A two-helix minibinder against a maleylpyruvate isomerase domain

The starting design is a 64-residue minibinder of two helices, set against the mycothiol-dependent maleylpyruvate isomerase metal-binding domain-containing protein from Micrococcales.

Target sequence: MTSPSTDVLASYLRLADPFASVVDRVPNHAWDGSSPCAGWSARDVLTHVVTTQRDFLEQRGVDAATTADHEDPTVLWRAHDERMRELLADPDVAGREYDGVFGRTTVGASIVTFYGFDLVVHRWDIAVAAGLDEHLSDEELEMLDRSADGFGDHLYDDGVCKPAVPVRNGADRQERVLARLGRPTPANA

Starting binder sequence: MSKYEEILEKLYEKLEALRELYKEVKENPDIDEEAKREIMMKISQEKQRILFLILEYYIYKKNQ

A model of the two together, with the target as the first chain:
């Protein structure tokens, strides 16, 4: 029998481990280069992923701080990844209930449901900034599509996501989903 | 109007306020560029937090 905390950690790591793999492959000079997120470097994207998860956890009474806030992006990510693995392995954290807007939910479920979106889309953003050709699975692309459906037109507010871009004839699913999220393929950029 | 629809309207009102704040910061020549980027990132993160609540509503509604 799998406990809820075991399911949450496994679900989180399926998203976080590919993200970590991309981070490990970013050349140092690329961290200060532009990303597909308007006005954000790859470093800014990495910082966003870490701080938005940390802020959520702290709002739920979970101490997510590390001492690596001002360090190398790779060091920042590794400290955060280690902390998240520790926190989500703890059933008192992963299973911690709180009153969501529409009913009781848990810290772990919310991390996977909401912040999993960032782990997928920003994995691609960082990969592009690093010159890497990153593949997103059908399951990951479905998550991005369903999240975009739920966000509606507010997805395109300034500072969130660029307007959808045209899709070429013959585009595969990844290209189409990313274009919906304002992300042209590098060949079309 | 249901309680959930009232909550959704308040979330949209917060998004509008954040859009105005984001624009105000972005266009403010008296904020140095490093501070501007940090403040704008925080505002973007708050917009995203609200969008996650809107997504929560969407998921709830689909499951009714």
């Amino acid at each position: 029998m799998t406990s809820p905390s075991t399911d949450v950690l496994a679900s989180y790591l399926r998203l976080a481990d590919p993200f970590a793999s991309v981070v490990d492959r970013v050349p140092n000079h690329a961290w200060d280069g532009s990303s597909p997120c308007a006005g954000w470097s790859a470093r800014d994207v990495l910082t966003h992923v870490v701080t938005t998860q940390r802020d959520f956890l702290e709002q739920r009474g979970v101490d997510a701080a590390t001492t690596a806030d001002h360090e190398d992006p790779t060091v920042l990510w590794r400290a955060h990844d280690e902390r998240m693995r520790e926190l989500l392995a703890d059933p008192d954290v992963a299973g911690r209930e709180y009153d969501g807007v529409f009913g009781r939910t848990t810290v772990g479920a919310s991390i996977v449901t909401f912040y999993g979106f960032d782990l997928v889309v920003h994995r691609w953003d960082i990969a592009v900034a690093a010159g890497l050709d990153e593949h997103l699975s059908d399951e990951e692309l479905e998550m991005l599509d369903r999240s975009a459906d739920g966000f509606g037109d507010h997805l395109y507010d300034d500072g969130v996501c660029k307007p959808a871009v045209p899709v070429r004839n013959g585009a595969d699913r990844q290209e189409r989903v990313l274009a919906r999220l304002g992300r042209p393929t590098p060949a079309n950029a | 109007m249901s309680k959930y629809e009232e909550i959704l309207e308040k979330l949209y009102e917060k998004l509008e306020a954040l859009r105005e704040l984001y624009k105000e910061v972005k266009e403010n020549p008296d904020i140095d560029e490093e501070a501007k980027r940090e403040i704008m990132m925080k505002i973007s993160q708050e917009k995203q937090r609200i969008l996650f609540l809107i997504l929560e509503y969407y998921i709830y509604k689909k499951n009714q």

The binder's second helix supplies most of the interface. Its Leu51, Phe52 and Leu55 lie on a largely aromatic target surface that includes Phe114, Tyr115, Phe151 and His154, while its Gln45 and Gln48 make hydrogen bonds nearby. Both helices also reach two target loops, one bearing Val101 and Phe102 and the other running from Asp157 to Val160.

All structures here are computed, and every effect comes from comparing predictions rather than from measurement. Each variant is built on and compared with the template, the best design up to that point.

The binder with Y12F is predicted to be a far weaker hit than the template. This first-helix position rests against the target's His154 with either ring. Removing the hydroxyl makes the side chain less polar, but the contacts do not explain the loss.

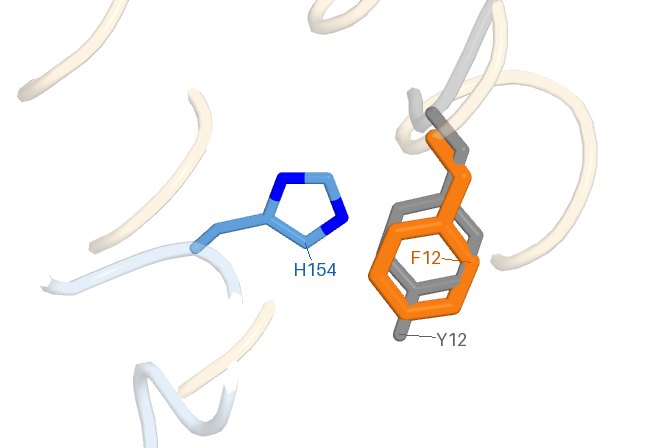
Y12F beside target His154, with the old side chain gray, the new one orange and target residues blue. These views use one predicted model apiece and draw its polar contacts as dashes; the text goes by what most predictions agree on, which may be fewer bonds.

The L15F+K47M+L51F variant is expected to be a much weaker binder than the template. In the first helix, Phe15 trades the target's His154 for Val160. In the second, Met47 cannot make lysine's hydrogen bond to the target's Asp158 backbone, and Phe51 keeps Phe151 but loses His154 and Val160. No single edit can be blamed.

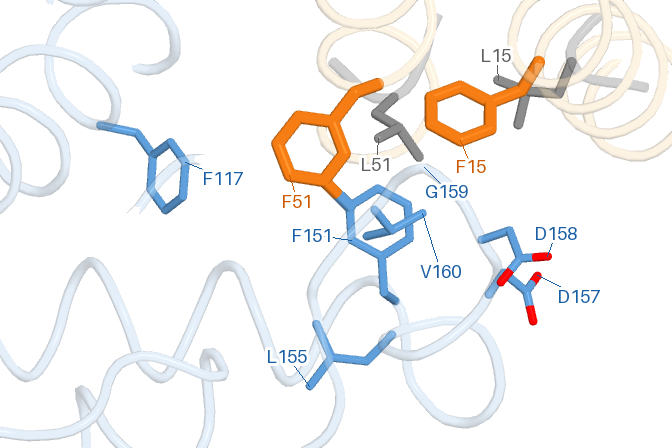
L51F and L15F with target Phe151, Leu155 and the Asp157 to Val160 loop.

With Y58E, the modelled complex seems more loosely bound. Tyr58, late in the second helix, covers the target's Asp149 and Gly150, whereas glutamate finds no lasting partner. A ring can lie flat over a glycine, and a carboxylate may be repelled by the aspartate. A new salt bridge from binder Lys42 to target Asp55 does not appear to compensate.

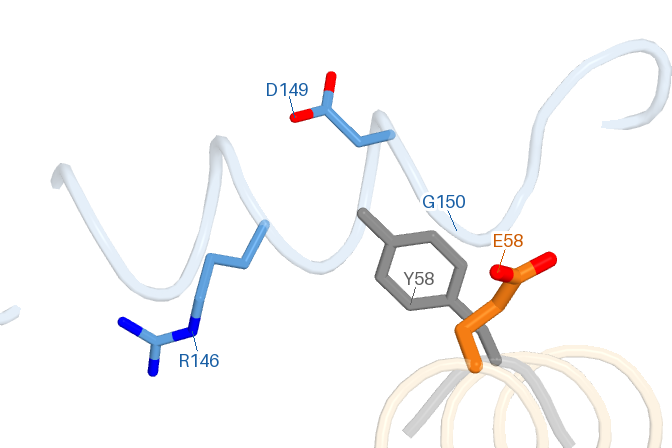
Y58E with target Arg146, Asp149 and Gly150.

If K47S+L51N+E56P were made, binding would probably be severely compromised. The prediction gives no reliable placement for the binder, so new contacts cannot be described. The edits remove second-helix side chains that reach the target's Asp158, Phe151 and Phe102, respectively, and proline may also disturb the helix.

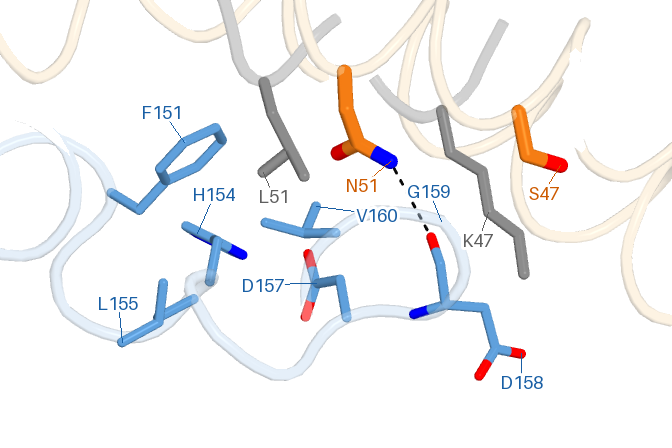
L51N and K47S with target Phe151, His154, Asp158 and Val160.

The predicted interface for Q48K is far worse than the template's. In the middle of the second helix, glutamine's hydrogen bond to the target's Asp118 becomes a salt bridge. Meanwhile binder Phe52 loses Tyr115, Leu55 loses Phe151, and Lys26 loses its salt bridge to Asp158. Pairing opposite charges may not repay the cost of burying them and shifting the neighbors.

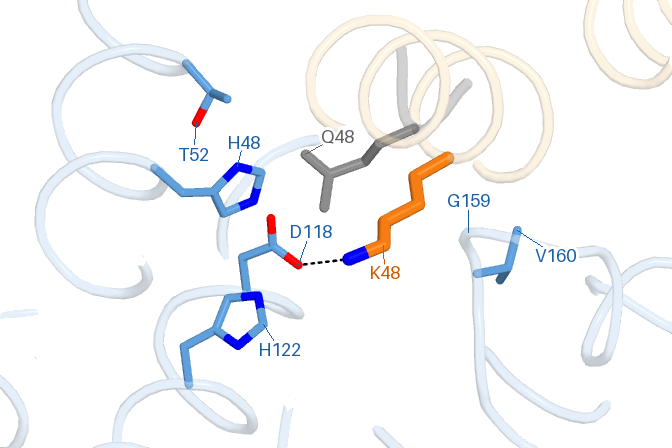
Q48K with target His48, Asp118 and His122.

The complex with the L51Y+L55I+Y60M variant is predicted to hold much less tightly than the template's. Tyr51 gains a hydrogen bond to the target's His154 backbone but loses Val160. Ile55 meets Gly150 in place of Phe114, Ser147 and Phe151, while Met60, near the helix end, stays on Phe102. Poorer packing at the center is a plausible cause, though the edits cannot be separated.

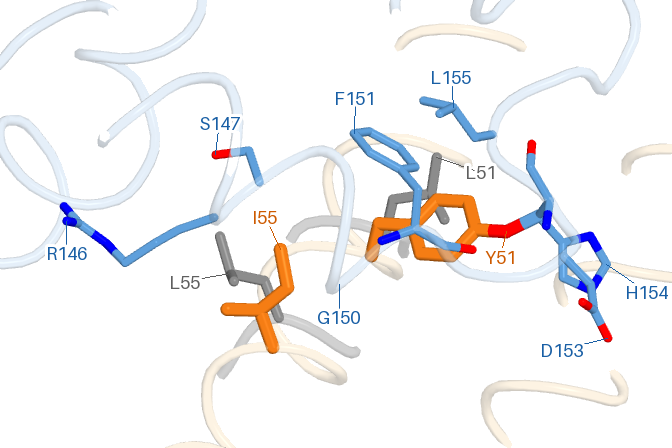
L51Y and L55I with target Ser147, Gly150, Phe151 and His154.

The binder with L51W is a far weaker predicted hit than the template. The indole reaches the target's Phe117 and hydrogen-bonds to the Ser147 backbone, but gives up His154 and Val160. Binder Phe52 and Leu55 both lose Phe151, suggesting that the large ring displaces its neighbors from the surface they share.

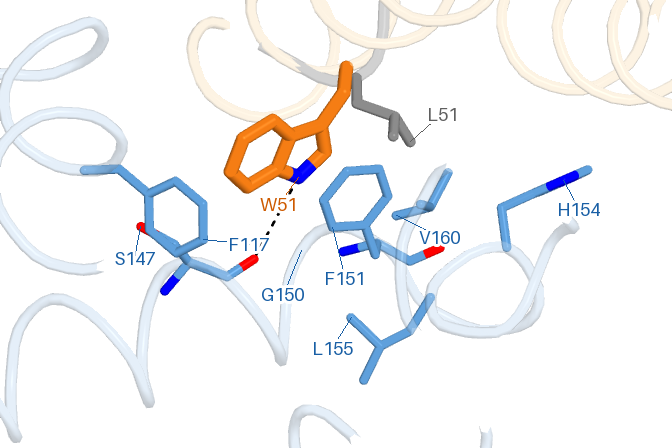
L51W with target Phe117, Ser147, Phe151, His154 and Val160.

The Y4E+Q48Y+L53F variant is modelled as a much weaker binder than the template. Glu4, early in the first helix, still touches the target's Phe102, and Phe53 in the second still touches Val101. Tyr48 lies against His48 and hydrogen-bonds to the Val160 backbone, abandoning Asp118, while binder Gln45 loses its bond to His48. This polar rearrangement may matter, but it is not tested alone.

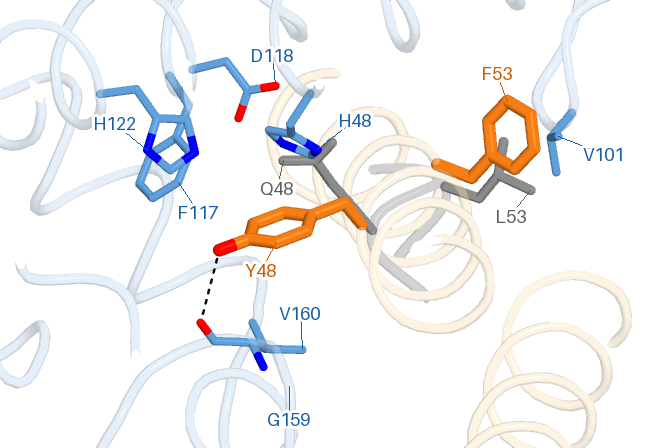
Q48Y and L53F with target His48, Val101, Asp118 and Val160.

With L51V, the predicted complex seems far more loosely bound. The shorter side chain touches the target's Gly150 and Phe151 but no longer His154 or Val160, and binder Phe52 and Leu55 again lose Phe151. Since both smaller and larger nonpolar replacements fare badly, this site appears to select for leucine's shape.

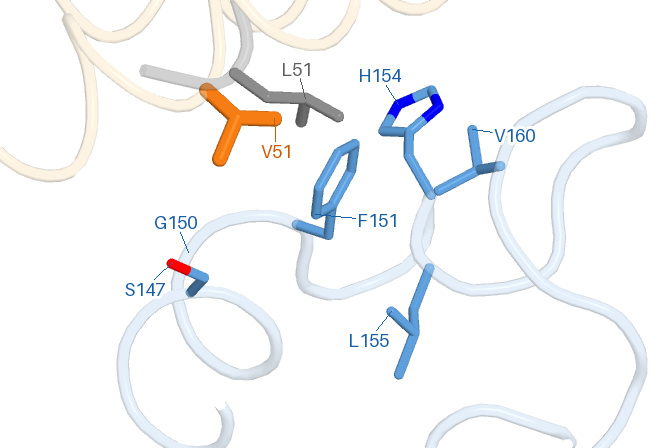
L51V with target Gly150, Phe151, His154 and Val160.

If L53G were made, binding would probably be improved. Leu53, in the second helix, leans on the target's Val101, whereas glycine only grazes Val101 and Phe102. Binder Ile7 also loses Val101, but Glu56 gains Gly100 and Val101. Removing the side chain may let this loop settle closer to the helix, outweighing glycine's usual cost to helix stability. The variant becomes the template.

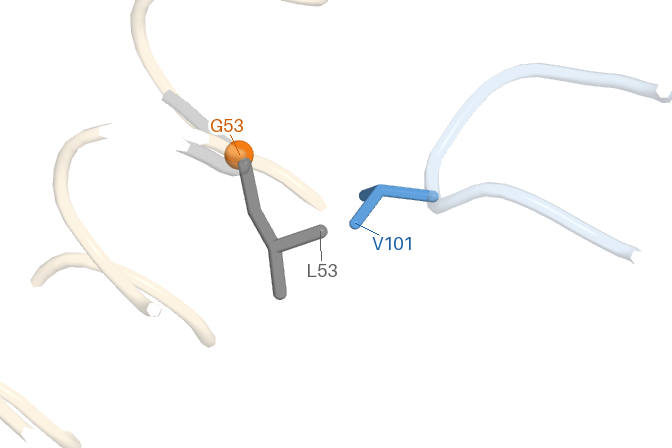
L53G beside target Val101.

The predicted interface for F52R is far worse than the new template's. Phe52 sits centrally among the target's Phe114, Tyr115 and Phe151, and with arginine there the binder has no dependable modelled position. A charged group is probably a poor occupant of this aromatic pocket.

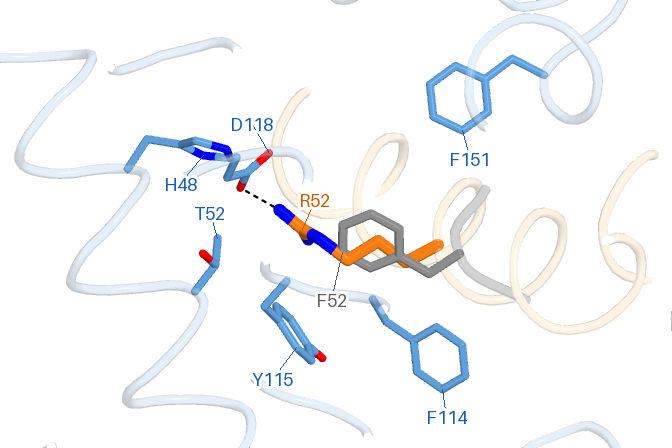
F52R with target Phe114, Tyr115, Asp118 and Phe151.

The complex with the Q45N+I54L+Y58P variant is expected to hold less tightly than the template's. Along the second helix, Asn45 keeps the hydrogen bond to the target's His48 but drops the one to Thr51, and Leu54 only brushes Phe151, which isoleucine touched fully. Pro58 leaves Asp149 and Gly150 uncovered and may strain the helix. That fits the earlier loss of Tyr58, without isolating the cause.

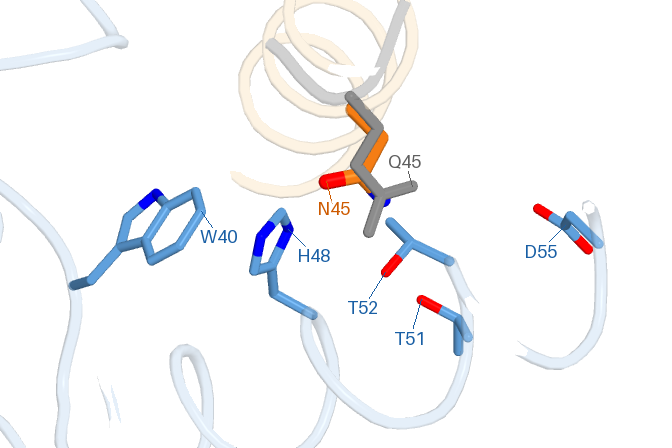
Q45N with target His48, Thr51 and Thr52.

The binder with R37H+Q45N+K47Q is predicted to be a stronger hit than the template. Early in the second helix, arginine only skims the target's Asp44, whereas His37 rests against it and forms a hydrogen bond. Asn45 again bonds to His48. Gln47 preserves the bond to the Asp158 backbone and the contact with Val160, and adds Gly159.

Binder Ser44 also gains contact with Trp40 and Gly159, although the Lys26 salt bridge disappears. Shorter polar side chains may seat this stretch more closely, but the credit belongs to the set, and Q45N has also appeared in a losing variant. All three edits enter the template.

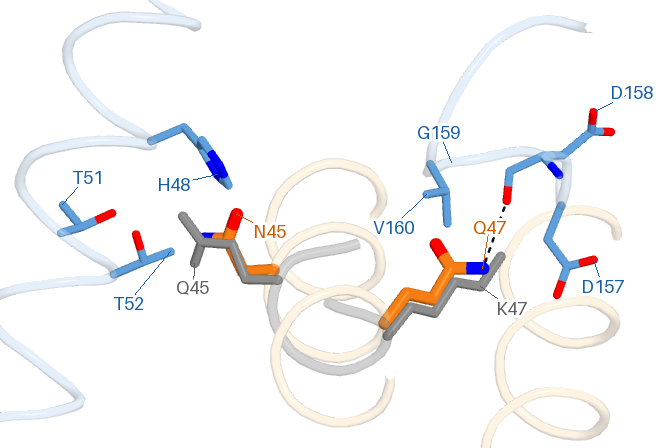
Q45N and K47Q with target His48, Thr52, Asp158, Gly159 and Val160.

The A35E+R49K+I59L variant is about level with the template in predicted binding. All three positions lie in the second helix. Residue 35 makes no sustained target contact in either form, and residue 59 remains at the fringe of the target's Thr113 and Phe114. Lys49 forms a salt bridge with Asp55 that arginine lacked, yet no net gain follows, and the template stays.

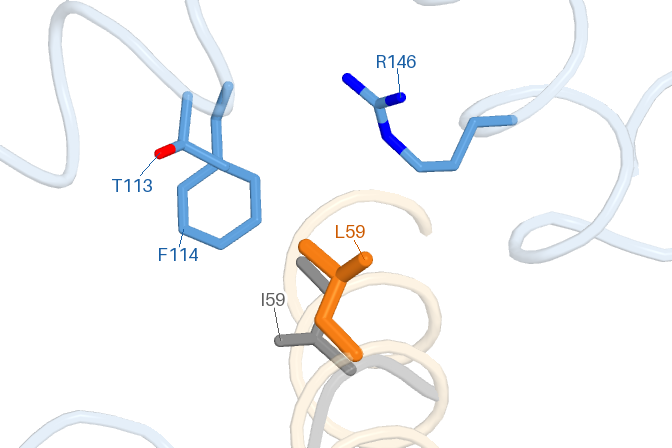
I59L with target Thr113, Phe114 and Arg146.

With F52Y+L55N+Y60M, the modelled complex seems more loosely bound. Tyr52 keeps the aromatic contacts and adds hydrogen bonds to the target's Asp118 and Phe114 backbone. Asn55 loses Ser147, Met60 stays on Phe102, and binder Leu51 loses His154. The added bonds may not offset burying more polar groups, though each edit's share is unknown.

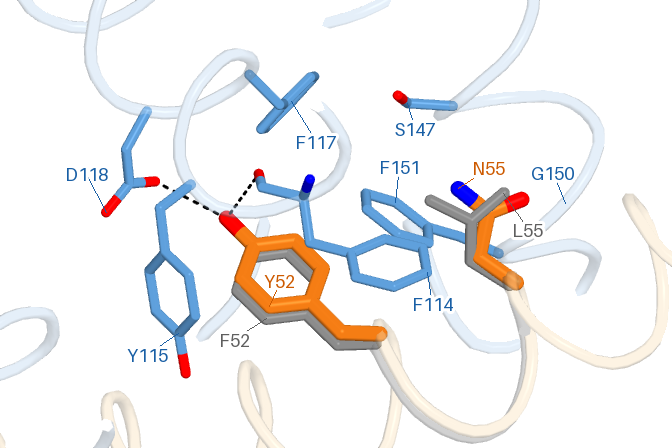
F52Y and L55N with target Phe114, Tyr115, Asp118, Ser147 and Phe151.

If K23R were made, binding would probably be essentially unchanged. Neither side chain at this first-helix position holds a contact with the target, and the positive charge is conserved. The edit is not kept.

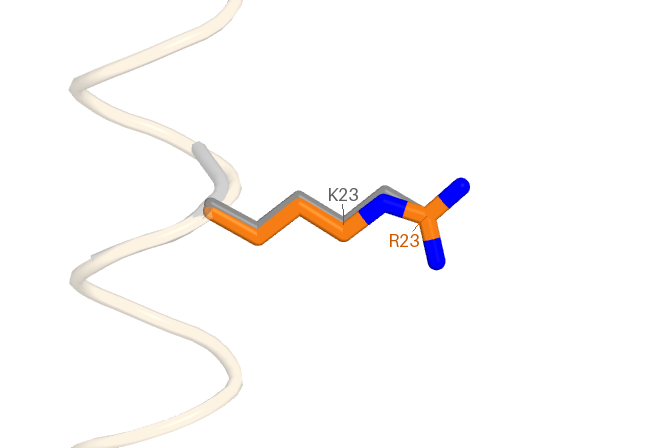
K23R, with no target residue close enough to be drawn.

The predicted interface for I7V+L11Y+L55H is about equal to the template's. In the first helix, Val7 keeps the target's Phe102, and Tyr11 moves from Phe102 to Val101. His55 retains leucine's contacts with Phe114, Ser147 and Phe151 and adds Gly150, suggesting that this position can accept a somewhat polar ring that covers the same surface. The template is unchanged.

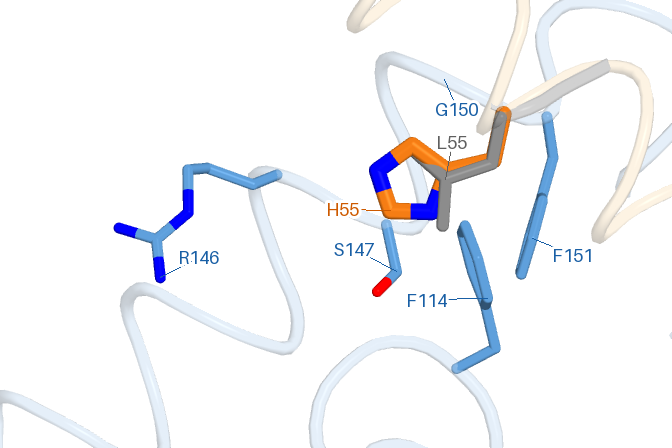
L55H with target Phe114, Ser147, Gly150 and Phe151.

The complex with the Y12K variant is predicted to hold about as tightly as the template's. Lysine makes only glancing contact with the target's His154, so tyrosine's packing appears dispensable here. Y12F was tested on an earlier template, and the contacts do not explain why that milder edit fared so much worse. Tyr12 stays.

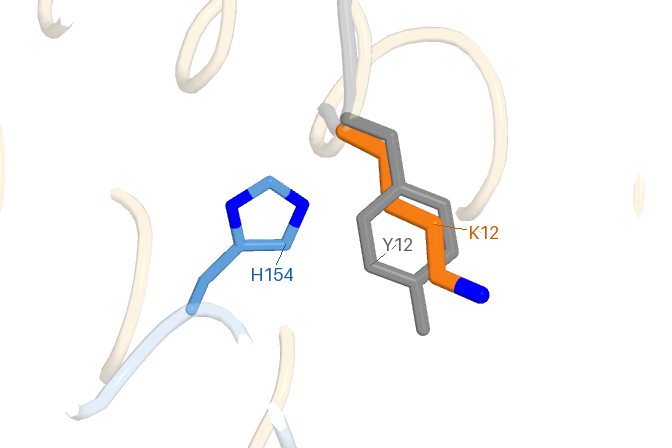
Y12K beside target His154.

The best design overall carries R37H+Q45N+K47Q+L53G. It is predicted to bind better than the starting design, and its interface is modelled with confidence.

Final binder sequence: MSKYEEILEKLYEKLEALRELYKEVKENPDIDEEAKHEIMMKISNEQQRILFGILEYYIYKKNQ

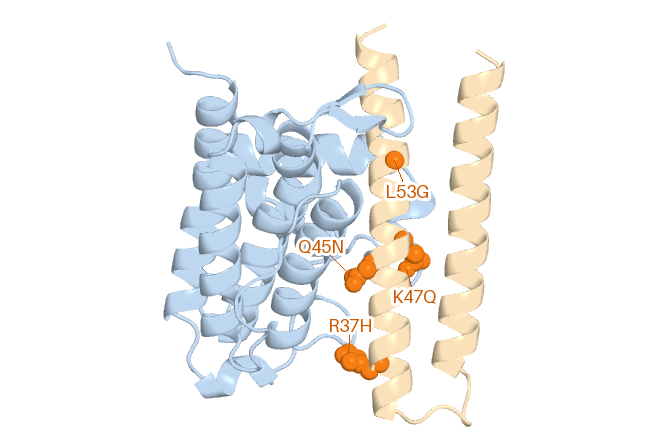
The whole final complex, with the target pale blue, the binder pale orange and side chains that differ from the start as orange spheres.

The predictions favor a closely fitted hydrophobic center on the binder's second helix. Position 51 prefers leucine, spanning the target's Phe151, His154 and Val160, and position 52 does best with phenylalanine among Phe114, Tyr115 and Phe151. Position 55 suits leucine and may accept histidine, while tyrosine at 58 covers Asp149 and Gly150. Glycine at 53 is favored, with binder Glu56 lying along the target's Gly100 to Phe102 loop and hydrogen-bonding to its backbone.

Beside this center, the predictions favor neutral hydrogen-bonding side chains: glutamine at binder position 48 for the target's Asp118 and His48, and, as a set, histidine at 37 for Asp44, asparagine at 45 for His48 and glutamine at 47 for the Asp158 backbone. They disfavor resizing Leu51, placing positive charge at 48 or 52, putting glutamate at 58 and, for unclear reasons, phenylalanine at 12. Both variants with proline in the second helix also fare worse. An added salt bridge or hydrogen bond is not expected to help when it comes at the expense of the central packing.